The surface covered by the binder was mostly a spread of β-strands, with aromatic and aliphatic side chains bordered by asparagine-bearing loops and scattered charges. It belonged to a bacterial cytoplasmic protein, and the binder was a nanobody.

Target: MKSTYLPYSGREGEIKNKVLFERCVTGTLCRWHEYGNKDYHAKYVGEIENGKPYGQGKLTFPNGNKYEGEWKDGKYDGQGTITFSNGDKLVGEYKDGKPWNVKGYDKNENITNKVVNGKKIKN

Starting nanobody: QVQLQESGGGLVQAGGSLRLSCAKSGRTEDIEEMGWFRQAPGKEREFVAAIFLSDDSTNYADSVKGRFTILRDKGMNTAYLQMNSLEPEDTAVYYCAALSLLRRGYLGMSFWGQGTQVTVSS

Co-folded model of the target and the binder:
Amino acid sequence: MKSTYLPYSGREGEIKNKVLFERCVTGTLCRWHEYGNKDYHAKYVGEIENGKPYGQGKLTFPNGNKYEGEWKDGKYDGQGTITFSNGDKLVGEYKDGKPWNVKGYDKNENITNKVVNGKKIKN
Amino acid sequence: QVQLQESGGGLVQAGGSLRLSCAKSGRTEDIEEMGWFRQAPGKEREFVAAIFLSDDSTNYADSVKGRFTILRDKGMNTAYLQMNSLEPEDTAVYYCAALSLLRRGYLGMSFWGQGTQVTVSS
């Protein structure tokens, strides 16, 4: 039994998922580029504005850590999740590129840490 | 602020072994992950290995799996990279890196050492 699937034939829609790479000069000056290599650069897939991540998107680092969620002006901002390569997660609100009000979970979903108003809370 | 100091680099013949050390100091209580990256002449910095301080789980780049081992000494605030079966392609400056949840930086890491040279001759 054959499945009928129409080939792509229309204009691109309004959704604009782009691939960007975060590339740095001297280790401190970083910019978003359309060219890169995931083995060397953090790779972004998602919405962009003015050449930067903005809206929904996912950034994956070469070490396997990743952020998925909301972006503003090239930085984590809004609801999101960092997932570490060991399976630990940091879930909640990010602000200006940093965890702001989040809960940490290990790979077994046990709560491990919290960040409240930008400060890490023990226990 | 966290400071990272690498040591143990040097010249070694192909097939040989070397152990790198990285000592962390300063305000280290918020460090969640330590790792090693390397940068060969004319190339960009690439991931080598990482260890998570919460559970000692590890992750490796495909190019070094089975040859390199990342370890740490909990009591001494030190991470190690044991490098076996070295090849000329492993020649690079090796950088220690550390991640704090409160700070994002280059390649997602928060702090970097100044690097130690490893040279593997054929």
């Amino acid at each position: 039994m054959k499945s009928t699937y129409l080939p792509y034939s229309g204009r691109e829609g309004e959704i604009k998922n782009k691939v960007l790479f975060e590339r740095c000069v001297t280790g401190t000056l970083c910019r978003w580029h359309e060219y890169g290599n995931k083995d060397y650069h953090a790779k972004y897939v998602g919405e962009i504005e003015n050449g930067k991540p903005y809206g929904q998107g996912k950034l994956t680092f070469p070490n396997g850590n990743k952020y998925e969620g909301e972006w503003k002006d090239g930085k984590y901002d809004g609801q999101g999740t960092i997932t570490f390569s060991n399976g630990d997660k940091l879930v909640g609100e990010y602000k200006d590129g940093k965890p702001w009000n989040v809960k940490g979970y290990d790979k077994n979903e046990n709560i491990t840490n919290k960040v409240v108003n930008g400060k890490k809370i023990k226990n | 602020q966290v400071q990272l100091q690498e040591s143990g680099g040097g010249l070694v013949q192909a097939g040989g072994s070397l152990r790198l050390s990285c000592a962390k100091s300063g305000r280290t209580e918020d460090i969640e992950e330590m790792g090693w990256f390397r940068q060969a002449p004319g190339k960009e910095r690439e991931f080598v290995a990482a260890i998570f301080l919460s559970d000692d789980s590890t992750n490796y780049a495909d190019s070094v799996k089975g040859r390199f081992t990342i370890l740490r000494d909990k009591g001494m605030n030190t991470a190690y990279l044991q490098m076996n079966s070295l090849e000329p392609e492993d020649t690079a400056v090796y950088y220690c890196a550390a991640l704090s949840l409160l700070r994002r930086g280059y390649l997602g890491m928060s702090f970097w050492g100044q690097g130690t040279q490893v040279t593997v001759s054929s």

All structures and binding outcomes here came from computation, and none was measured. Numbering is sequential along each chain, without an antibody scheme, and residues are the binder's unless called the target's. Each round modified the incumbent, the best design so far, and was compared with it.

In round 1, under F52Y/N59W/L107V/G108M, predicted interaction with the target was strongly disfavoured. F52 in CDR2 had rested on target F84 and N86, N59 had hydrogen-bonded to the backbone of target N63, and L107 in CDR3 had leaned on target P62. The variant could not be placed reliably, and no single swap could be blamed.

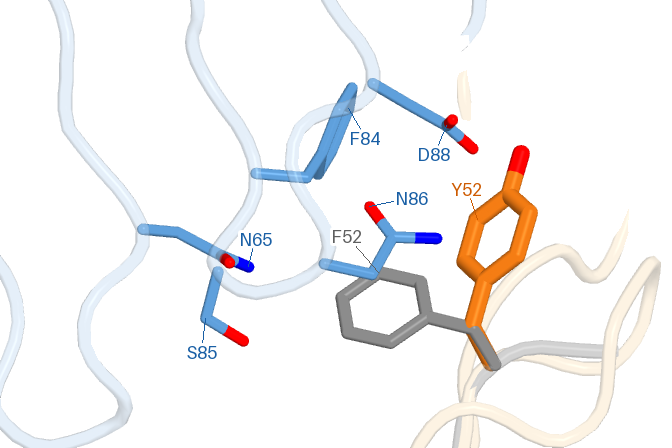
F52Y overlaid on the earlier pose near target F84 and N86, with the old side chain gray, the new one orange and target residues blue. The close-ups each come from a single predicted structure, whose polar contacts are dashed; the text follows the consensus of the predictions, so the two can differ.

Following S100D in round 2, predicted binding was sharply reduced. This CDR3 serine had no stable contact with the target, so the contacts did not explain why the variant lacked a convincing pose.

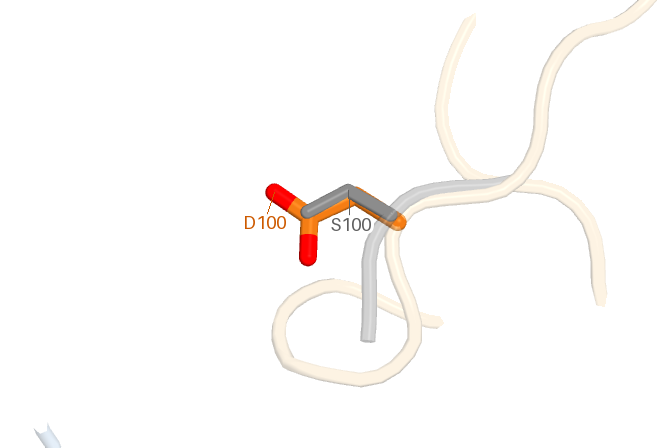
S100D on the earlier pose, with no target residue near enough to draw.

In round 3, E33L/S57I/R104H/L107A yielded a binder expected to grip far less firmly. E33 in CDR1 had hydrogen-bonded to target N63 and N65, while R104 in CDR3 had paired with target E22 and bonded to target Y76. Leucine's side chain cannot hydrogen-bond and histidine lacks arginine's reach, but without a dependable model these remained possible causes only.

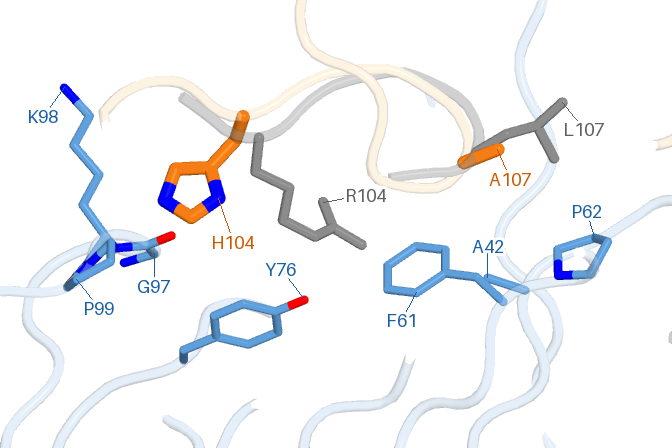
R104H/L107A on the earlier pose, near target P62 and Y76.

Due to D30Y/F52Q/Y106Q/G108Y in round 4, the modelled interaction was severely undermined. Glutamines replaced two packing rings, F52 on target F84 and N86, and Y106 on target C24 and G27. Either loss, or the bulk added at 30 and 108, might explain why no clear binding mode emerged.

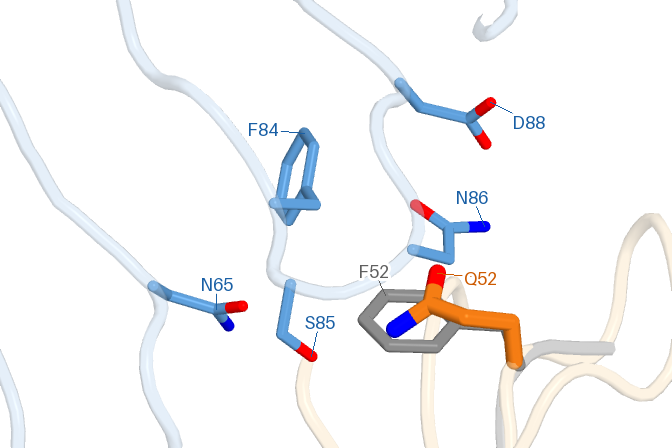
F52Q on the earlier pose, beside target F84 and N86.

For predicted binding, Y106F in round 5 was very harmful. The CDR3 ring that had lain against target C24 and G27 lost only its hydroxyl, yet the pose became uncertain. That suggested a role for the hydroxyl, although no hydrogen bond accounted for it.

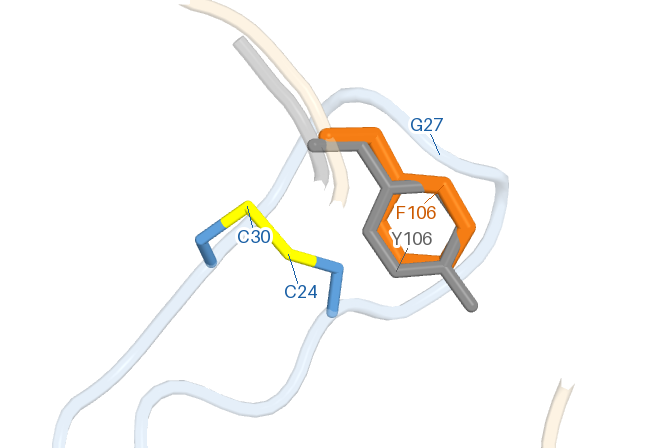
Y106F on the earlier pose, by target C24, G27 and C30.

Under F52M in round 6, the computed interaction was favoured. Methionine kept the packing on target F84 and N86, and nearby D55 now also settled against that asparagine. A flexible, unbranched chain may have let CDR2 fit more closely than a rigid ring did. This variant replaced the starting design as incumbent.

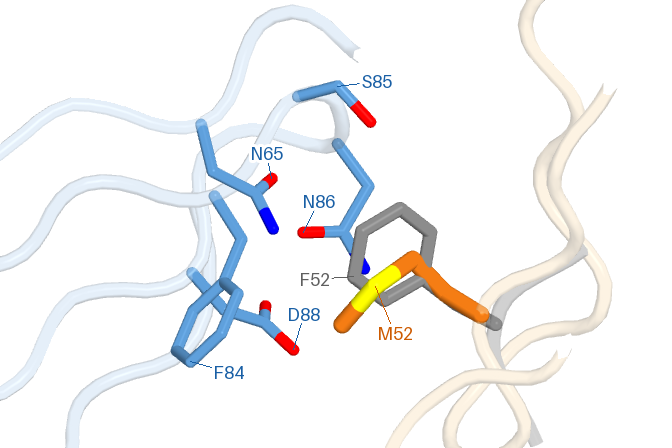
F52M beside target F84 and N86.

Following M52W in round 7, predicted binding was reduced. Tryptophan still reached target F84 and N86, but D55 lost its new packing, consistent with a ring at 52 hindering the fit of the loop. M52 stayed.

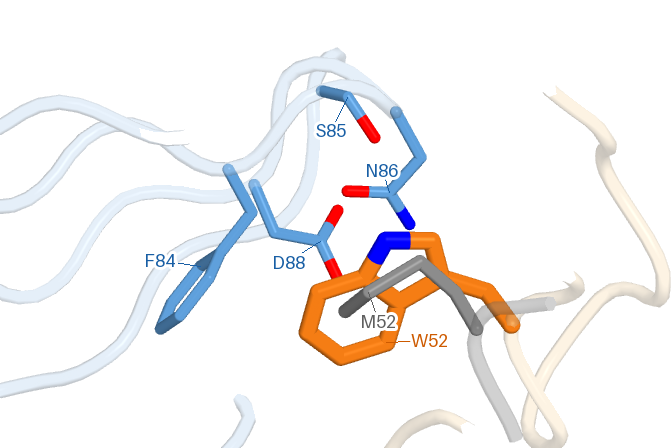
M52W beside target F84 and N86.

In round 8, D55L gave a binder predicted to hold far less firmly than the incumbent. The aspartate had both touched and hydrogen-bonded to target N86. Leucine is similar in shape but offers an amide no polar partner, which may be why the complex could not be modelled with confidence.

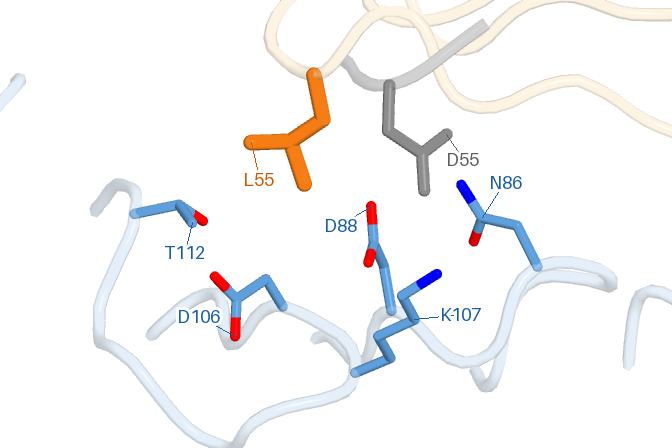
D55L near target N86, D88 and K107.

Due to R104Y in round 9, the modelled interaction was reinforced. In the incumbent, R104 had only packed on target Y76, without its original salt bridge. Tyrosine lay instead against target I82 and P99, nonpolar surfaces that plausibly suited a ring. The new incumbent carried F52M/R104Y.

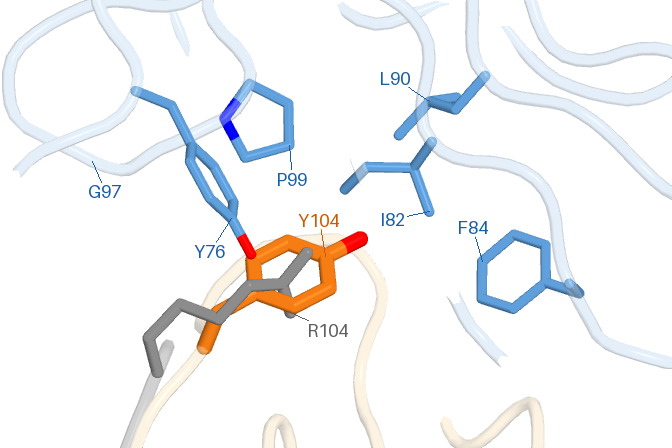
R104Y among target Y76, I82 and P99.

For computed binding, M52I/S54M/L101E/Y104F in round 10 was highly damaging. S54 had hydrogen-bonded to target N86 and D88, and L101 in CDR3 had nestled against target F84, N113 and K120. The set removed hydroxyls at 54 and 104, added branching at 52 and put a charge at a packing position. No trustworthy pose remained to separate these effects.

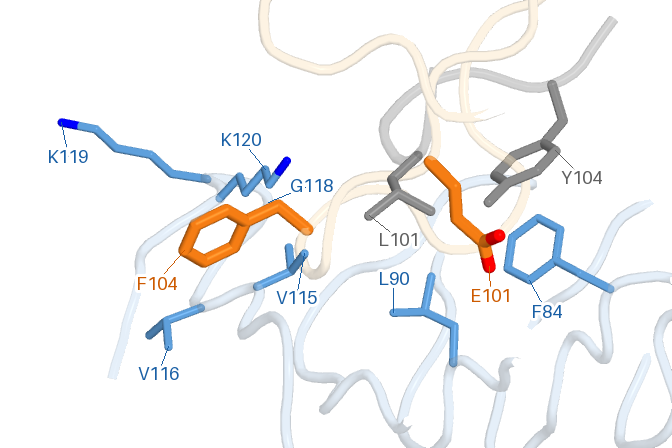
L101E/Y104F on the earlier pose, near target F84, L90 and V115.

Under Y106L in round 11, predicted interaction was heavily disfavoured. Tyrosine had still covered target C24 and G27, and with leucine the binder found no settled placement. Together with round 5, this implied that hydrophobicity alone was insufficient here.

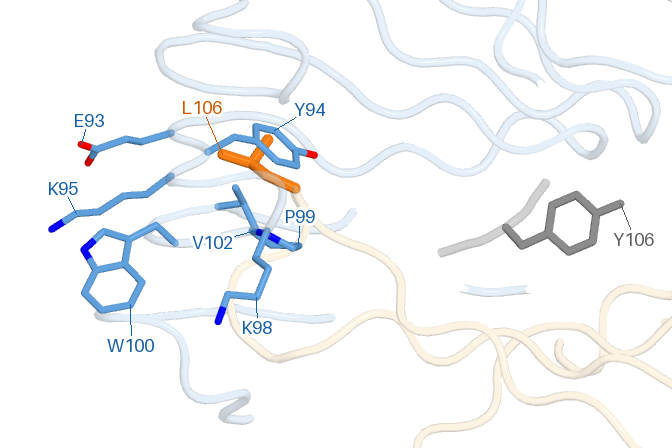
Y106L on the earlier pose, with target K98, P99 and W100.

Following E29D/E32Y/E33D/G108T in round 12, expected binding fell steeply. In CDR1, the swaps removed the charge pairing E32 with target K120 and shortened the side chain that had reached target N63 and N65. G108, which had grazed target F61, gained bulk. The pose was unreliable, as in every set that enlarged G108, though that change was never tested alone.

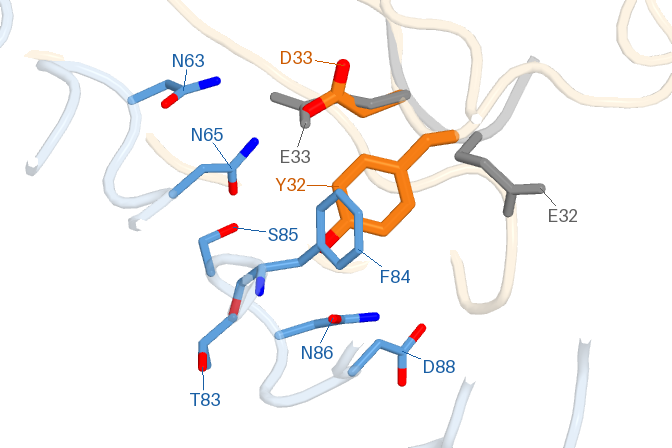
E32Y/E33D on the earlier pose, near target N63 and N65.

In round 13, E32K/S100D/L101Q/Y104R yielded a binder predicted to grip more firmly. R104 gave up tyrosine's packing for a salt bridge to target E22, and both touched and hydrogen-bonded to target Y76. Q101 traded leucine's contacts for packing on target L90 and a hydrogen bond to target N113, a mixed setting that may suit a neutral amide. L102 also gained contact with target P99.

Position 32 lost its salt bridge to target K120, and neither K32 nor D100 held a lasting contact. S100D, so costly alone in round 2, was therefore tolerated in this context. All these swaps entered the incumbent, with none individually creditable.

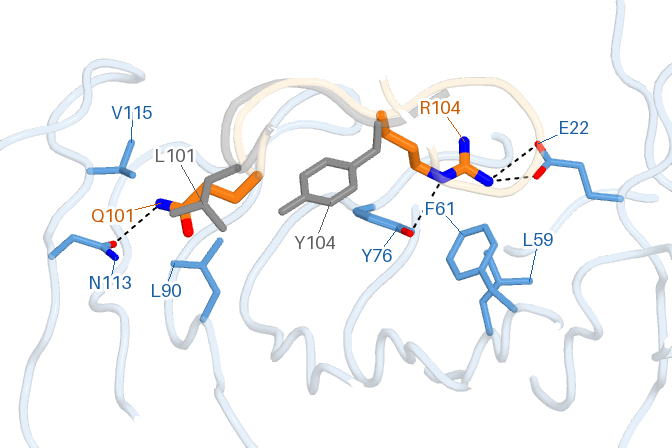
L101Q/Y104R among target E22, Y76, L90 and N113.

With S57A in round 14, the modelled interaction was essentially undisturbed. The CDR2 serine had only brushed target N86, and alanine packed against it, apparently adding too little to matter. The incumbent kept S57.

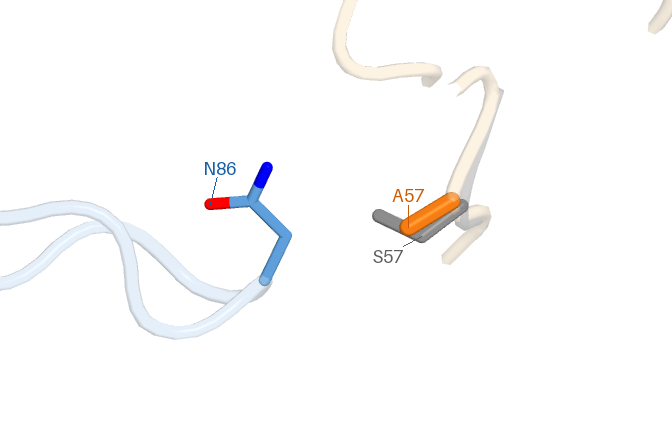
S57A beside target N86.

For predicted binding, D55G in round 15 was harmful. Glycine gave up the aspartate's hydrogen bond and packing with target N86, along with a salt bridge it had by then formed to target K107. S54 also lost its bonds to target N86 and D88, although S57 gained some packing. D55 thus seemed to steady its neighbour too, and it was retained.

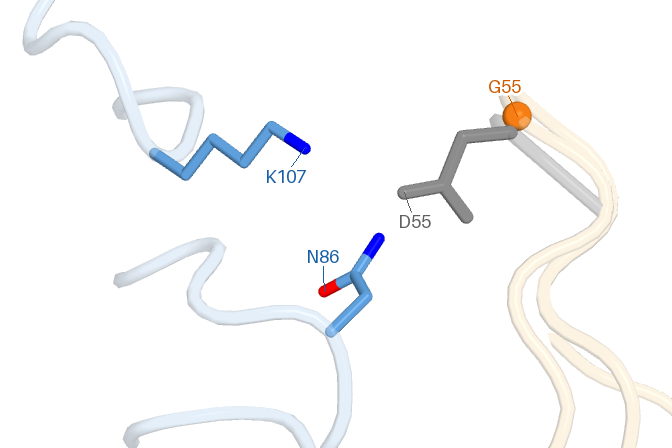
D55G near target N86 and K107.

Under S54A in round 16, the computed interaction was about the same. Alanine lost the hydrogen bonds to target N86 and D88 and merely skimmed the latter. Those bonds perhaps gained little over bonds to water. The swap was not carried forward.

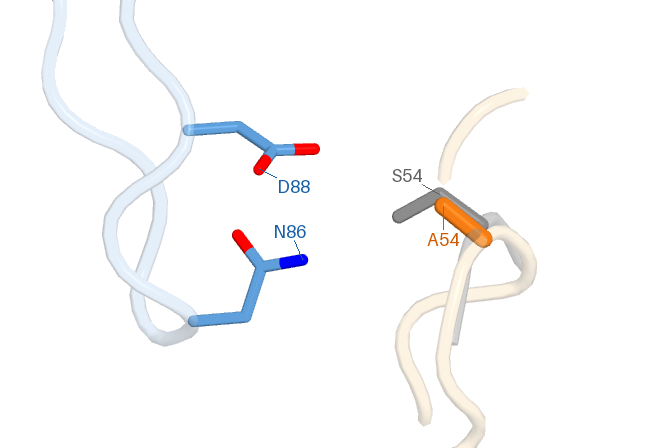
S54A near target N86 and D88.

The best design was the incumbent from round 13, predicted to bind far better than the start and with a confidently modelled interface. Its net changes were E32K/F52M/S100D/L101Q, since position 104 had returned to arginine.

Final nanobody: QVQLQESGGGLVQAGGSLRLSCAKSGRTEDIKEMGWFRQAPGKEREFVAAIMLSDDSTNYADSVKGRFTILRDKGMNTAYLQMNSLEPEDTAVYYCAALDQLRRGYLGMSFWGQGTQVTVSS

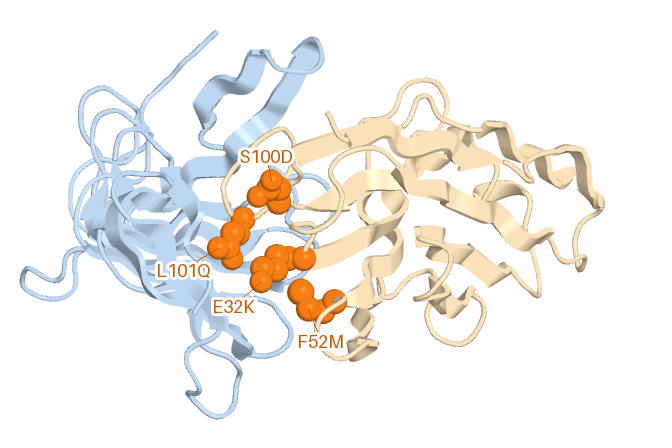
The final complex, with the target pale blue, the binder pale orange and side chains that differ from the start as orange spheres.

Against this target, the predictions favoured a CDR2 with flexible methionine at 52, packed on target F84 and N86, and aspartate at 55, facing target N86 and K107. In CDR3 they favoured tyrosine at 106 against target C24. Position 104 could use arginine toward target E22 and Y76 or tyrosine toward target I82 and P99, depending on context, and glutamine at 101 fitted as part of a set.

The remaining interface was never probed by single swaps. It included E33 bonding to target N63 and N65, D30 and framework E44 pairing with target K120 and R23 respectively, and hydrophobic packing by F47, L99, L102 and L107. Positions 54 and 57 each accepted alanine. The predictions argued against tryptophan at 52, leucine or glycine at 55, phenylalanine or leucine at 106, and aspartate at 100 as a lone change to the starting design.